Changing a nanobody against the PqqA binding protein

The target was the PqqA binding protein: MTADAPVISGSSVVKLARGVRLHEDPVRGQTVLLAPERAMAVDDIAVAIVQALDGERNLDRIAADFAEKFDAPVEEIAEDVRTFVQELSVRRMLEIVQ

The starting binder was this nanobody: QVQLQESGGGLVQPGGSLRLSCAASGFTISDYAMSWVRQAPGEGREWVSSIRWGGGTTYYADSVKGRFTIARDNVKNTLYLLMDSLKSDDTAVYYCARHDGFFYDGSWGQGTQVTVSS

Backbone model:
């Protein structure tokens, strides 16, 4: 099912939709993004992105904060952030804050 | 079928170096994000480093920044972890893992043991 998802840009501000959360299994070292009808084993970059979705910073600011954390070019981080957040938006796992 | 096979582990003194290899078959390694993840005895898995698809961005955990380098040889279809300045805290089984986008897709190797012992 394809829905018309809002286009996610660097200026977007988002937070997780109600009922969506991270769940960490410390025995396996695996983190799962839980939603009402699905669970997805997210990688560590995705975990960092989800933890940064505070409904206040836009994605460009999150990418700038991450460039130092991950020792990576800000433009490449920003593309990863936007891409992942767009995937969550298509899956209806976000609330877009206007 | 998708297979990942790690090698290159061993016993090394603190300050030493190792290169781990992860030979991939059944898929083209440059089409996927790949990670190294390690697990010390009695602990959960700890992410070490990732490389994105293509000639992609590399990411490192704080605990290994400046000491480890992730690299990929697309001709040999092999992922590498170059480890320098090894410490006892680096002792673990090291696994390589394939991602589907931002999600681990369940493809893991069997691991290679790295032991750093004085």
């Amino acid at each position: 099912m394809t829905a018309d998802a809002p286009v996610i840009s660097g200026s977007s501000v988002v937070k997780l939709a109600r009922g969506v959360r991270l769940h960490e299994d410390p025995v396996r070292g695996q983190t799962v993004l839980l939603a009402p009808e699905r669970a997805m084993a997210v990688d560590d970059i995705a975990v960092a992105i989800v933890q940064a979705l505070d409904g206040e910073r836009n994605l460009d600011r999150i990418a700038a904060d991450f460039a130092e954390k991950f020792d990576a070019p800000v433009e490449e981080i920003a593309e990863d952030v936007r891409t992942f957040v767009q995937e969550l938006s298509v899956r209806r796992m976000l609330e877009i804050v206007q | 079928q998708v297979q990942l096979q790690e090698s290159g582990g061993g016993l090394v003194q603190p300050g030493g170096s190792l290169r781990l290899s992860c030979a991939a078959s059944g898929f083209t390694i440059s089409d996927y994000a790949m990670s190294w993840v390690r697990q010390a005895p009695g602990e959960g898995r700890e992410w070490v480093s990732s490389i994105r698809w293509g000639g992609g961005t590399t990411y490192y955990a704080d605990s290994v920044k400046g000491r480890f380098t992730i690299a990929r040889d697309n001709v040999k279809n092999t992922l590498y972890l170059l480890m320098d300045s090894l410490k006892s805290d680096d002792t673990a089984v090291y696994y390589c893992a394939r991602h589907d986008g931002f999600f681990y897709d369940g493809s893991w190797g069997q691991g290679t043991q790295v032991t750093v012992s004085s």

All structures and binding effects described here were computed rather than measured, so they may not hold in the lab.

The Y59F mutant showed greatly reduced predicted binding. In the starting binder, Y59 in CDR2 (numbering is sequential along each chain) rested its ring against target I45, F70 and I77 and hydrogen-bonded to target D80. Phenylalanine keeps the ring but lacks the hydroxyl, and this mutant could not be placed on the target with confidence. That suggested the bond to D80 helped to position the binder.

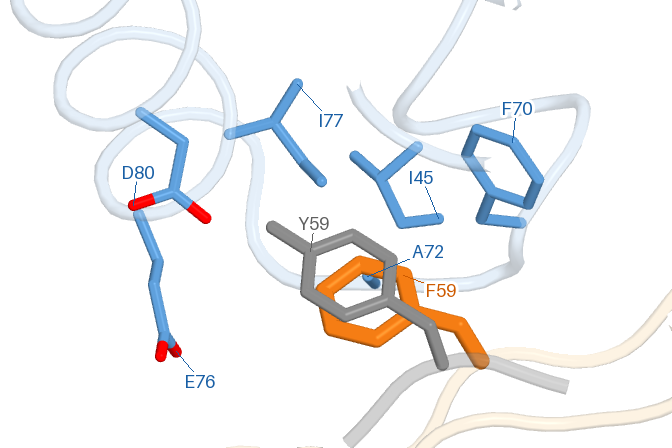
Y59F beside target I45, F70, I77 and D80, with the old side chain in gray, the new one in orange and target residues in blue. Each close-up shows one of several predicted models, with close polar atoms joined by dashes; some don't hold up in repeat predictions, and the text doesn't count them.

Introducing Y59W into the binder lowered its predicted affinity. Tryptophan offers plenty of surface for the target's hydrophobic I45, F70 and I77, but it is bulkier than tyrosine and holds its hydrogen bond donor in a different place. No reliable complex emerged, so a poor match to this patch and to target D80 was only a plausible explanation.

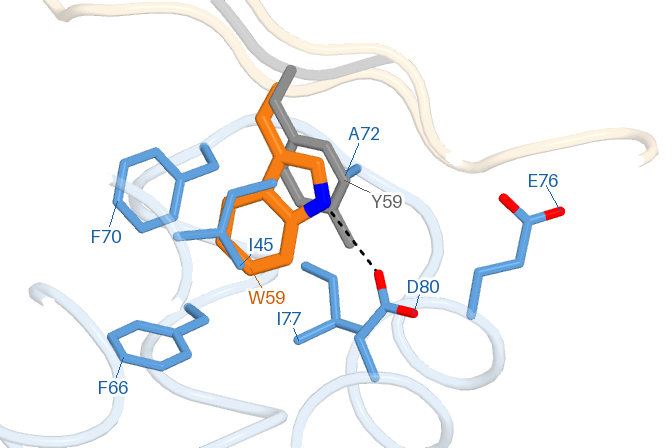
Y59W with target I45, F66, F70, I77 and D80.

Relative to the parent sequence, meaning the best design so far, H99R made the modelled interaction weaker. H99 in the binder's CDR3 lay against target D43 and hydrogen-bonded to it. Arginine might seem a natural partner for an aspartate, yet the mutant had no well-defined binding position. Its long side chain may have been hard to fit there.

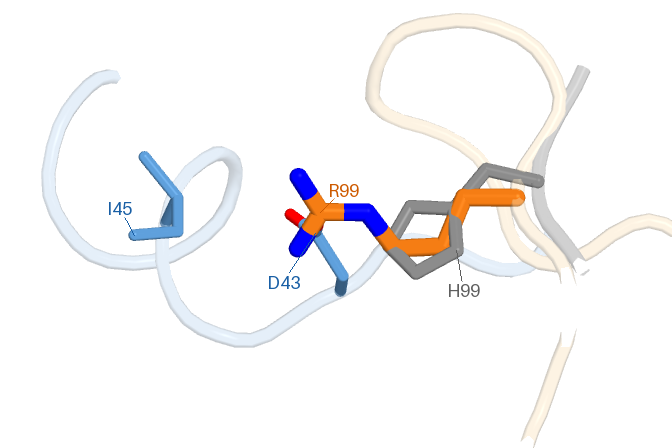
H99R near target D43 and I45.

Between F102K and the parent sequence, the predicted advantage went to the parent. F102 in CDR3 nestled against target A46, D80, T83 and F84, while its backbone hydrogen-bonded to that of target D43. With lysine, the binder's placement became uncertain. A flexible, charged chain was probably a poor substitute for the ring, even with an aspartate nearby.

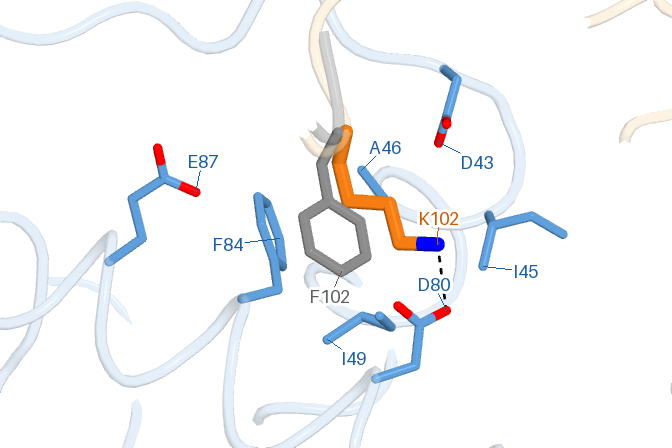
F102K among target D43, A46, D80 and F84.

Our model estimated that Y59L/Y104R sharply diminished binding. Leucine removed both the ring and the hydroxyl of binder Y59. Arginine replaced a CDR3 tyrosine that had leaned on target V42 and D43, hydrogen-bonded to D44 and paired backbones with A41. The new contacts could not be trusted, and the blame could not be divided, although changing position 59 alone had already proved costly.

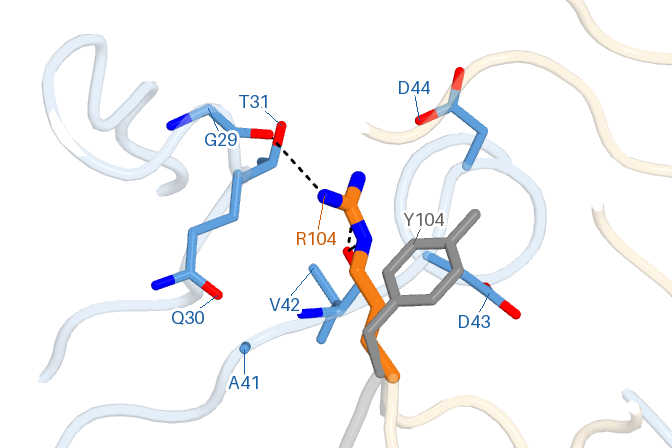
The Y104R change with target A41, V42, D43 and D44.

The Y59S/F102Y mutant showed much poorer computed binding. Serine is too short to cover target I45, F70 and I77 as tyrosine did, and the added hydroxyl at binder position 102 brought a polar group to a ring that had sat by target A46 and F84. Either change could have hurt, and there was no dependable structure to help tell them apart.

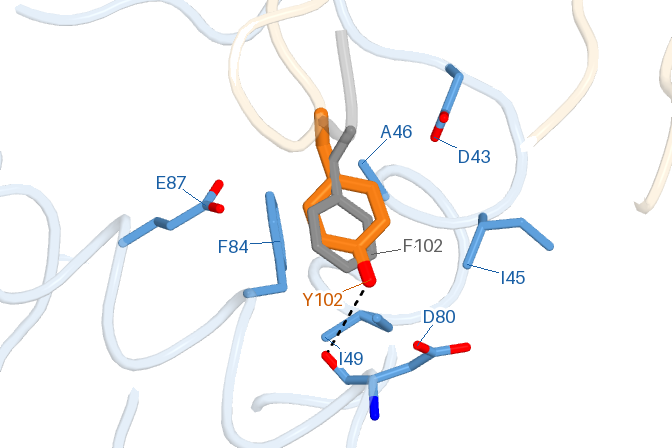
The F102Y change with target A46, I49, D80 and F84.

Introducing F103R lowered the expected affinity by a wide margin. F103 in the binder's CDR3 had covered target M40, A41, V42 and F84, a nonpolar surface spanning strand, loop and helix. The arginine mutant found no convincing fit, perhaps because covering that surface with a charged group means stripping away water for little return.

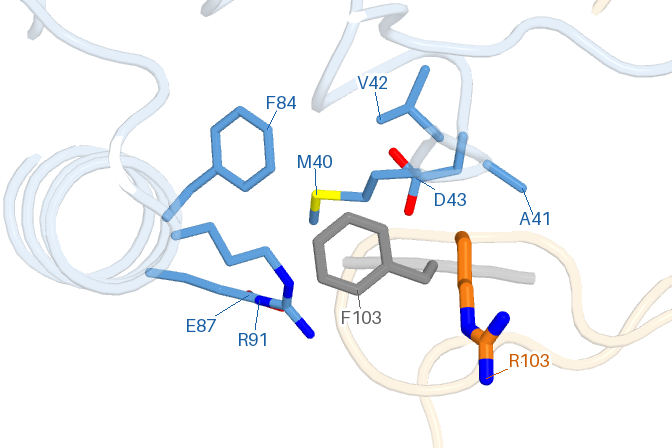
F103R with target M40, A41, V42 and F84.

Relative to the parent sequence, G101N made the predicted interaction neither stronger nor weaker. This CDR3 glycine only grazed target D43, and asparagine added no more than glancing contact with target T83 and E87. There appeared to be room for a side chain but little for this one to do, and the change was not kept.

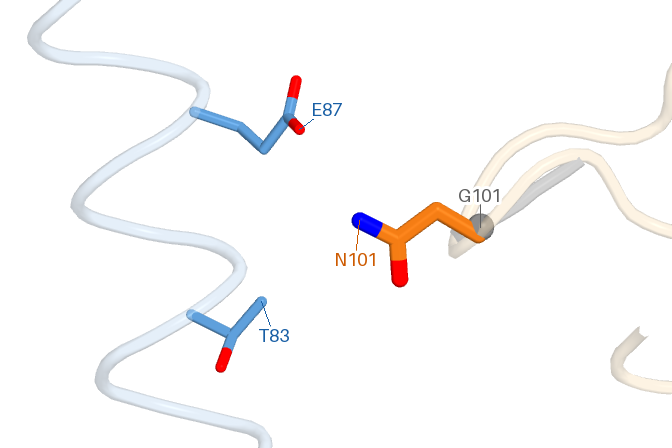
G101N near target T83 and E87.

Y104N against the parent sequence was roughly a tie in modelled binding. Asparagine kept the backbone hydrogen bond to target A41, lay against that residue, and bonded to the backbone of target V42 in place of tyrosine's bond to D44. Elsewhere, binder R45 gained a hydrogen bond to the backbone of target G29, while binder H99 lost its bond to target D43. The ring at 104 thus seemed dispensable, but the parent stayed as it was.

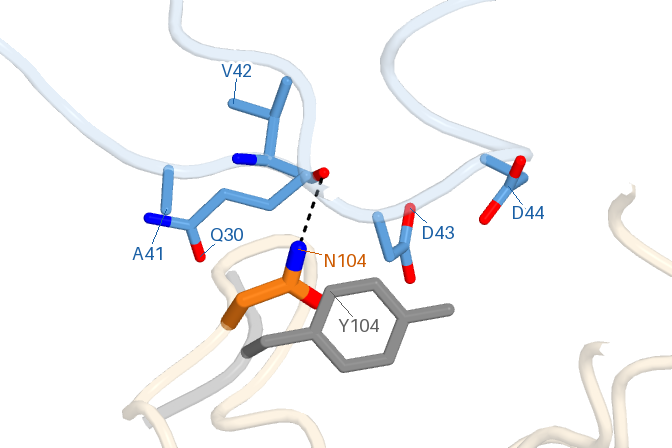
Y104N beside target A41, V42, D43 and D44.

Our model estimated that R52F left binding about the same. R52 in CDR2 had formed salt bridges with target D43 and D80, whereas phenylalanine simply leaned on D80. Binder F103 gained contact with target R91, and binder Y104 with target A41. Meanwhile, binder H99 and F102 lost their hydrogen bonds to D43, and F102 came away from target A46. New packing may have offset the lost polar contacts. The change was not carried forward.

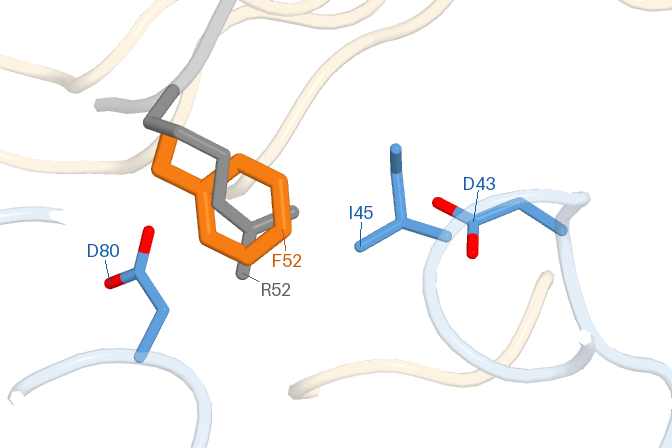
R52F with target D43, I45 and D80.

The H99A/Y104P mutant showed improved predicted binding and became the parent sequence. Alanine gave up the histidine's hydrogen bond and only brushed target D43. Proline, which has no backbone NH or hydroxyl, lost the bonds to target A41 and D44 but fitted against A41, V42 and D43. Binder F103 also gained contact with target E87. Proline restricts the backbone and may have held CDR3 in a suitable shape, or alanine may have eased crowding, but neither change was tested alone.

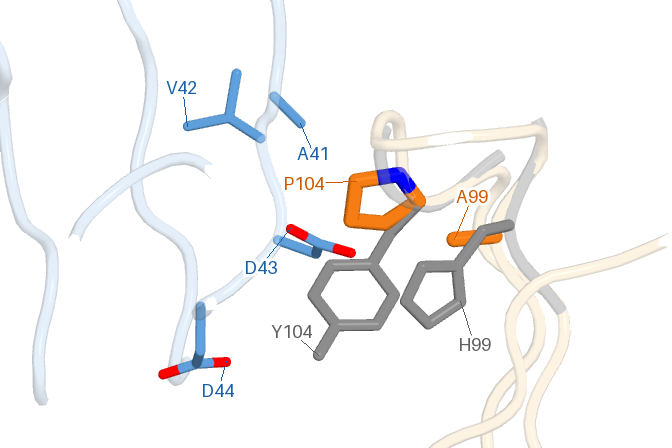
H99A/Y104P alongside target A41, V42, D43 and D44.

Introducing F103E into this new parent greatly lowered its computed affinity. The phenylalanine had been touching target M40, V42, F84, E87 and R91, and with glutamate the complex could not be modelled reliably. A carboxylate could in principle pair with R91, but it would also face nonpolar residues and the like charge of E87, which probably counted for more.

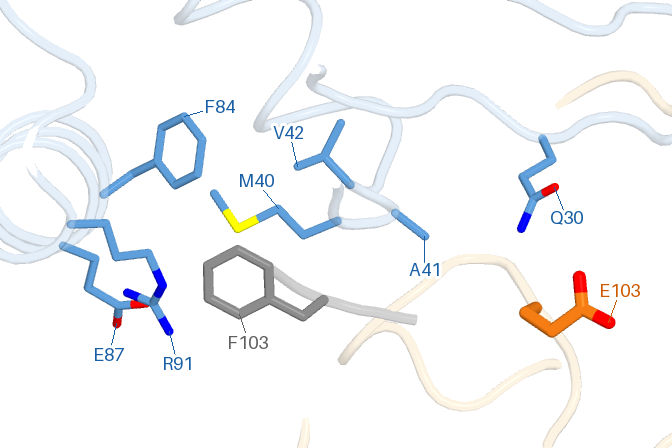
F103E laid onto the parent's pose, with target M40, V42, F84, E87 and R91.

Relative to the parent sequence, F103M made the predicted interaction far weaker. Methionine is hydrophobic and uncharged, yet it too left the binder without a clear position on the target. Taken with the arginine and glutamate mutants, this suggested that the surface around target M40, V42 and F84 needed the broad, rigid shape of a ring as well as its greasiness.

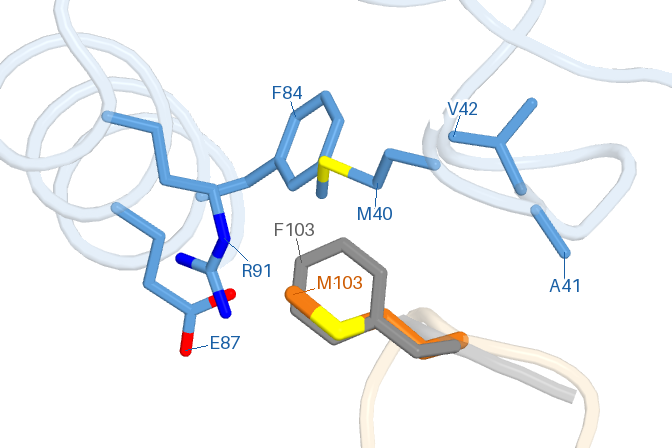
F103M with target M40, V42, F84, E87 and R91.

When Y59F was set against the parent sequence, now carrying H99A/Y104P, predicted binding favored the parent. This time the contacts could be read. The ring still sat against target I45, F70 and I77, but the hydrogen bond to target D80 was gone. Binder R52 also lost its salt bridge to target D43 and settled against D80. Since the ring's contacts survived, the result pointed to the hydroxyl as a useful part of Y59.

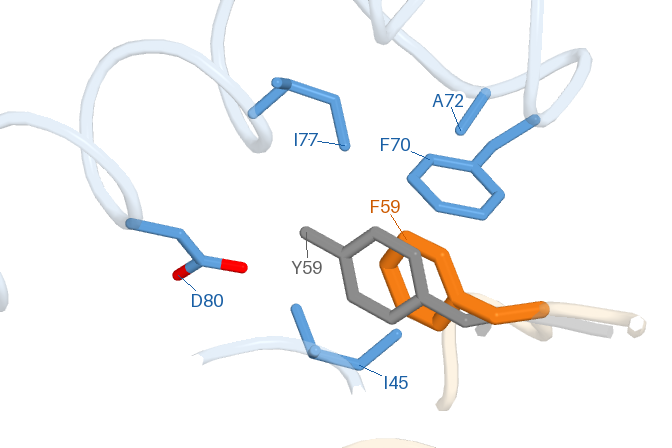
Y59F beside target I45, F70, A72, I77 and D80.

Our model estimated that F102H severely diminished binding. Histidine keeps a flat ring, but a smaller and more polar one than the phenylalanine that had occupied the space by target A46, D80, T83 and F84. No trustworthy arrangement was found for the mutant. As with lysine, polarity seemed unwelcome at this position.

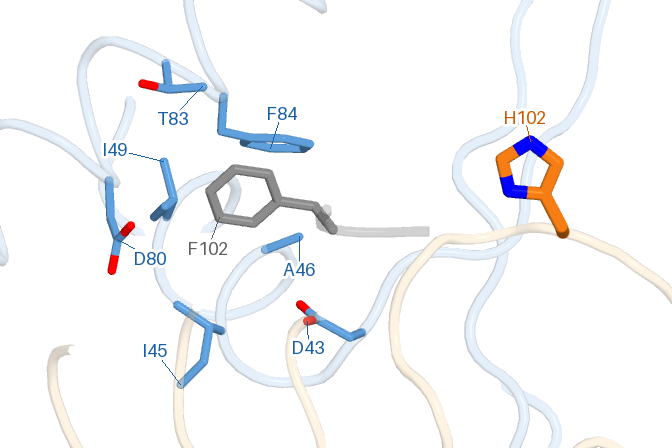
F102H laid onto the parent's pose, with target A46, D80, T83 and F84.

The F102M mutant showed greatly reduced binding in the predictions. Methionine preserved the backbone bond to target D43 and the contacts with A46, D80 and F84. It lost target T83 but reached D43, I45 and I49, while binder T57 no longer rested against target E76. These contacts did not explain so large a drop, though a flexible chain may pay more than a ring does to be held still.

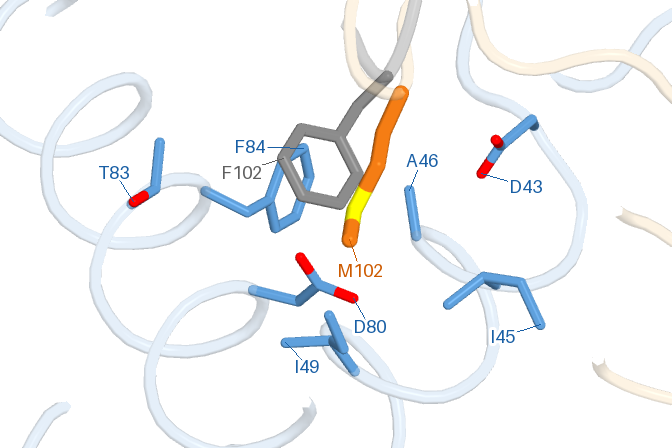
F102M among target D43, I45, A46, I49, D80 and F84.

Introducing W53R raised the binder's predicted affinity, and the change was kept. This CDR2 tryptophan had only skimmed target D80, and arginine made no lasting contact with the target. Binder F102 gained contact with target D43, while binder R52 lost its salt bridge to D80. The contacts offered no clear reason for the gain. One possibility was that a positive charge suited this acidic face of the target even without a fixed partner.

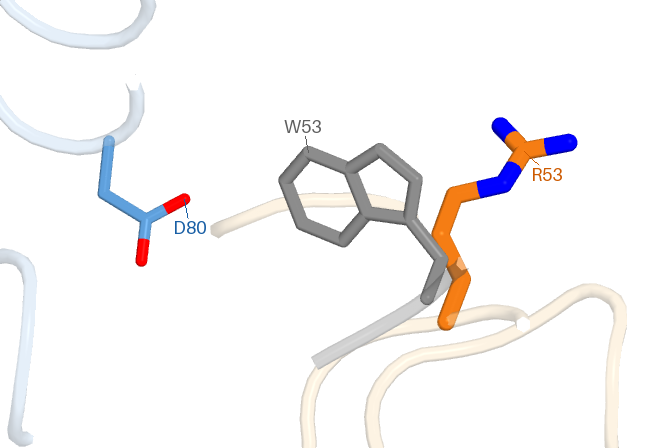
W53R near target D80.

Relative to the parent sequence, T58R made the modelled interaction stronger, so it too was carried forward. Threonine and arginine at this CDR2 position each made only marginal contact with target A72, which left the result unexplained by direct contacts. Longer-range attraction to acidic target residues such as D71 and E76 may have contributed.

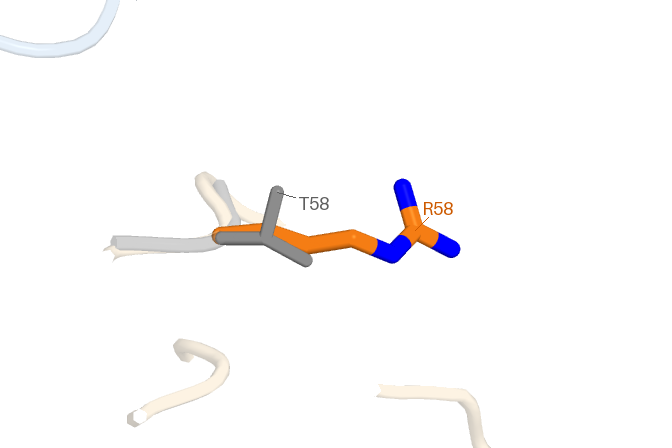
T58R, with no target residue close enough to be drawn.

Between R52A and the parent sequence, the parent had a large advantage in expected binding. The arginine had formed a salt bridge with target D43 and lain against target D80, whereas alanine kept no consistent contact. Phenylalanine had been tolerated here in an earlier parent, so a side chain large enough to reach D80 may have mattered more than the charge itself.

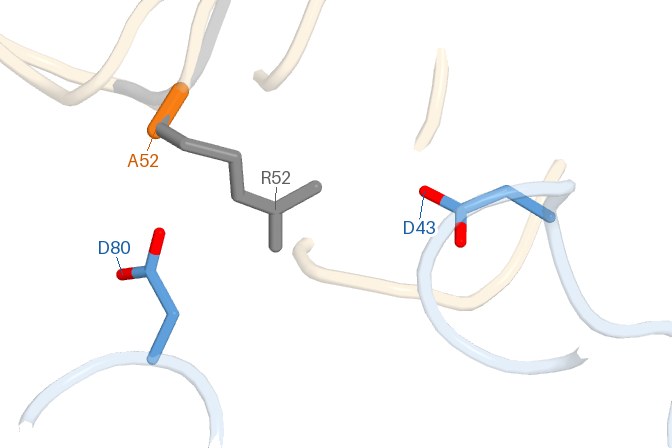
R52A with target D43 and D80.

The best design overall carried W53R/T58R/H99A/Y104P. It was predicted to bind far better than the starting nanobody, and its interface was modelled with confidence.

Its sequence was: QVQLQESGGGLVQPGGSLRLSCAASGFTISDYAMSWVRQAPGEGREWVSSIRRGGGTRYYADSVKGRFTIARDNVKNTLYLLMDSLKSDDTAVYYCARADGFFPDGSWGQGTQVTVSS

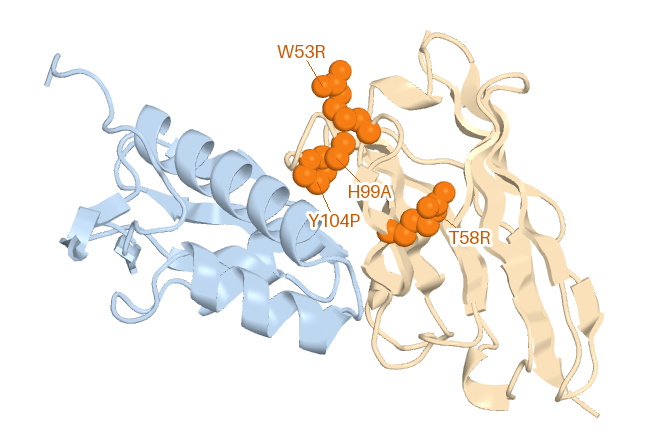
The whole final complex, with the target in pale blue, the binder in pale orange and the side chains that differ from the start as orange spheres.

Against this target, the predictions favored an interface built on the binder's aromatic Y59, F102 and F103. Position 59 did best as tyrosine, with a ring for target I45, F70 and I77 and a hydroxyl for D80. Position 102 did best as phenylalanine, set against target A46, D80, T83 and F84 with its backbone bonded to D43. Position 103 also called for phenylalanine, covering target M40, V42, F84 and E87. Binder position 52 appeared to need a large side chain that reached target D80, and arginine added a salt bridge to D43.

Around this core, the binder's framework W47 met target D44, I45 and F70, binder T57 hydrogen-bonded to target E76, and binder K65 bonded to the backbone of target K69. None of these was varied, so their importance remained untested. The predicted gains came from alanine at 99 together with proline at 104, and from arginines at 53 and 58, at the edge of an acidic surface.

The changes to avoid, by these predictions, were replacing Y59 even with another aromatic, putting charged or polar residues or even methionine at 102 or 103, lengthening 99 to arginine, and trimming 52 to alanine. The favored binder kept its central rings exactly as they were and carried its extra positive charge at the rim.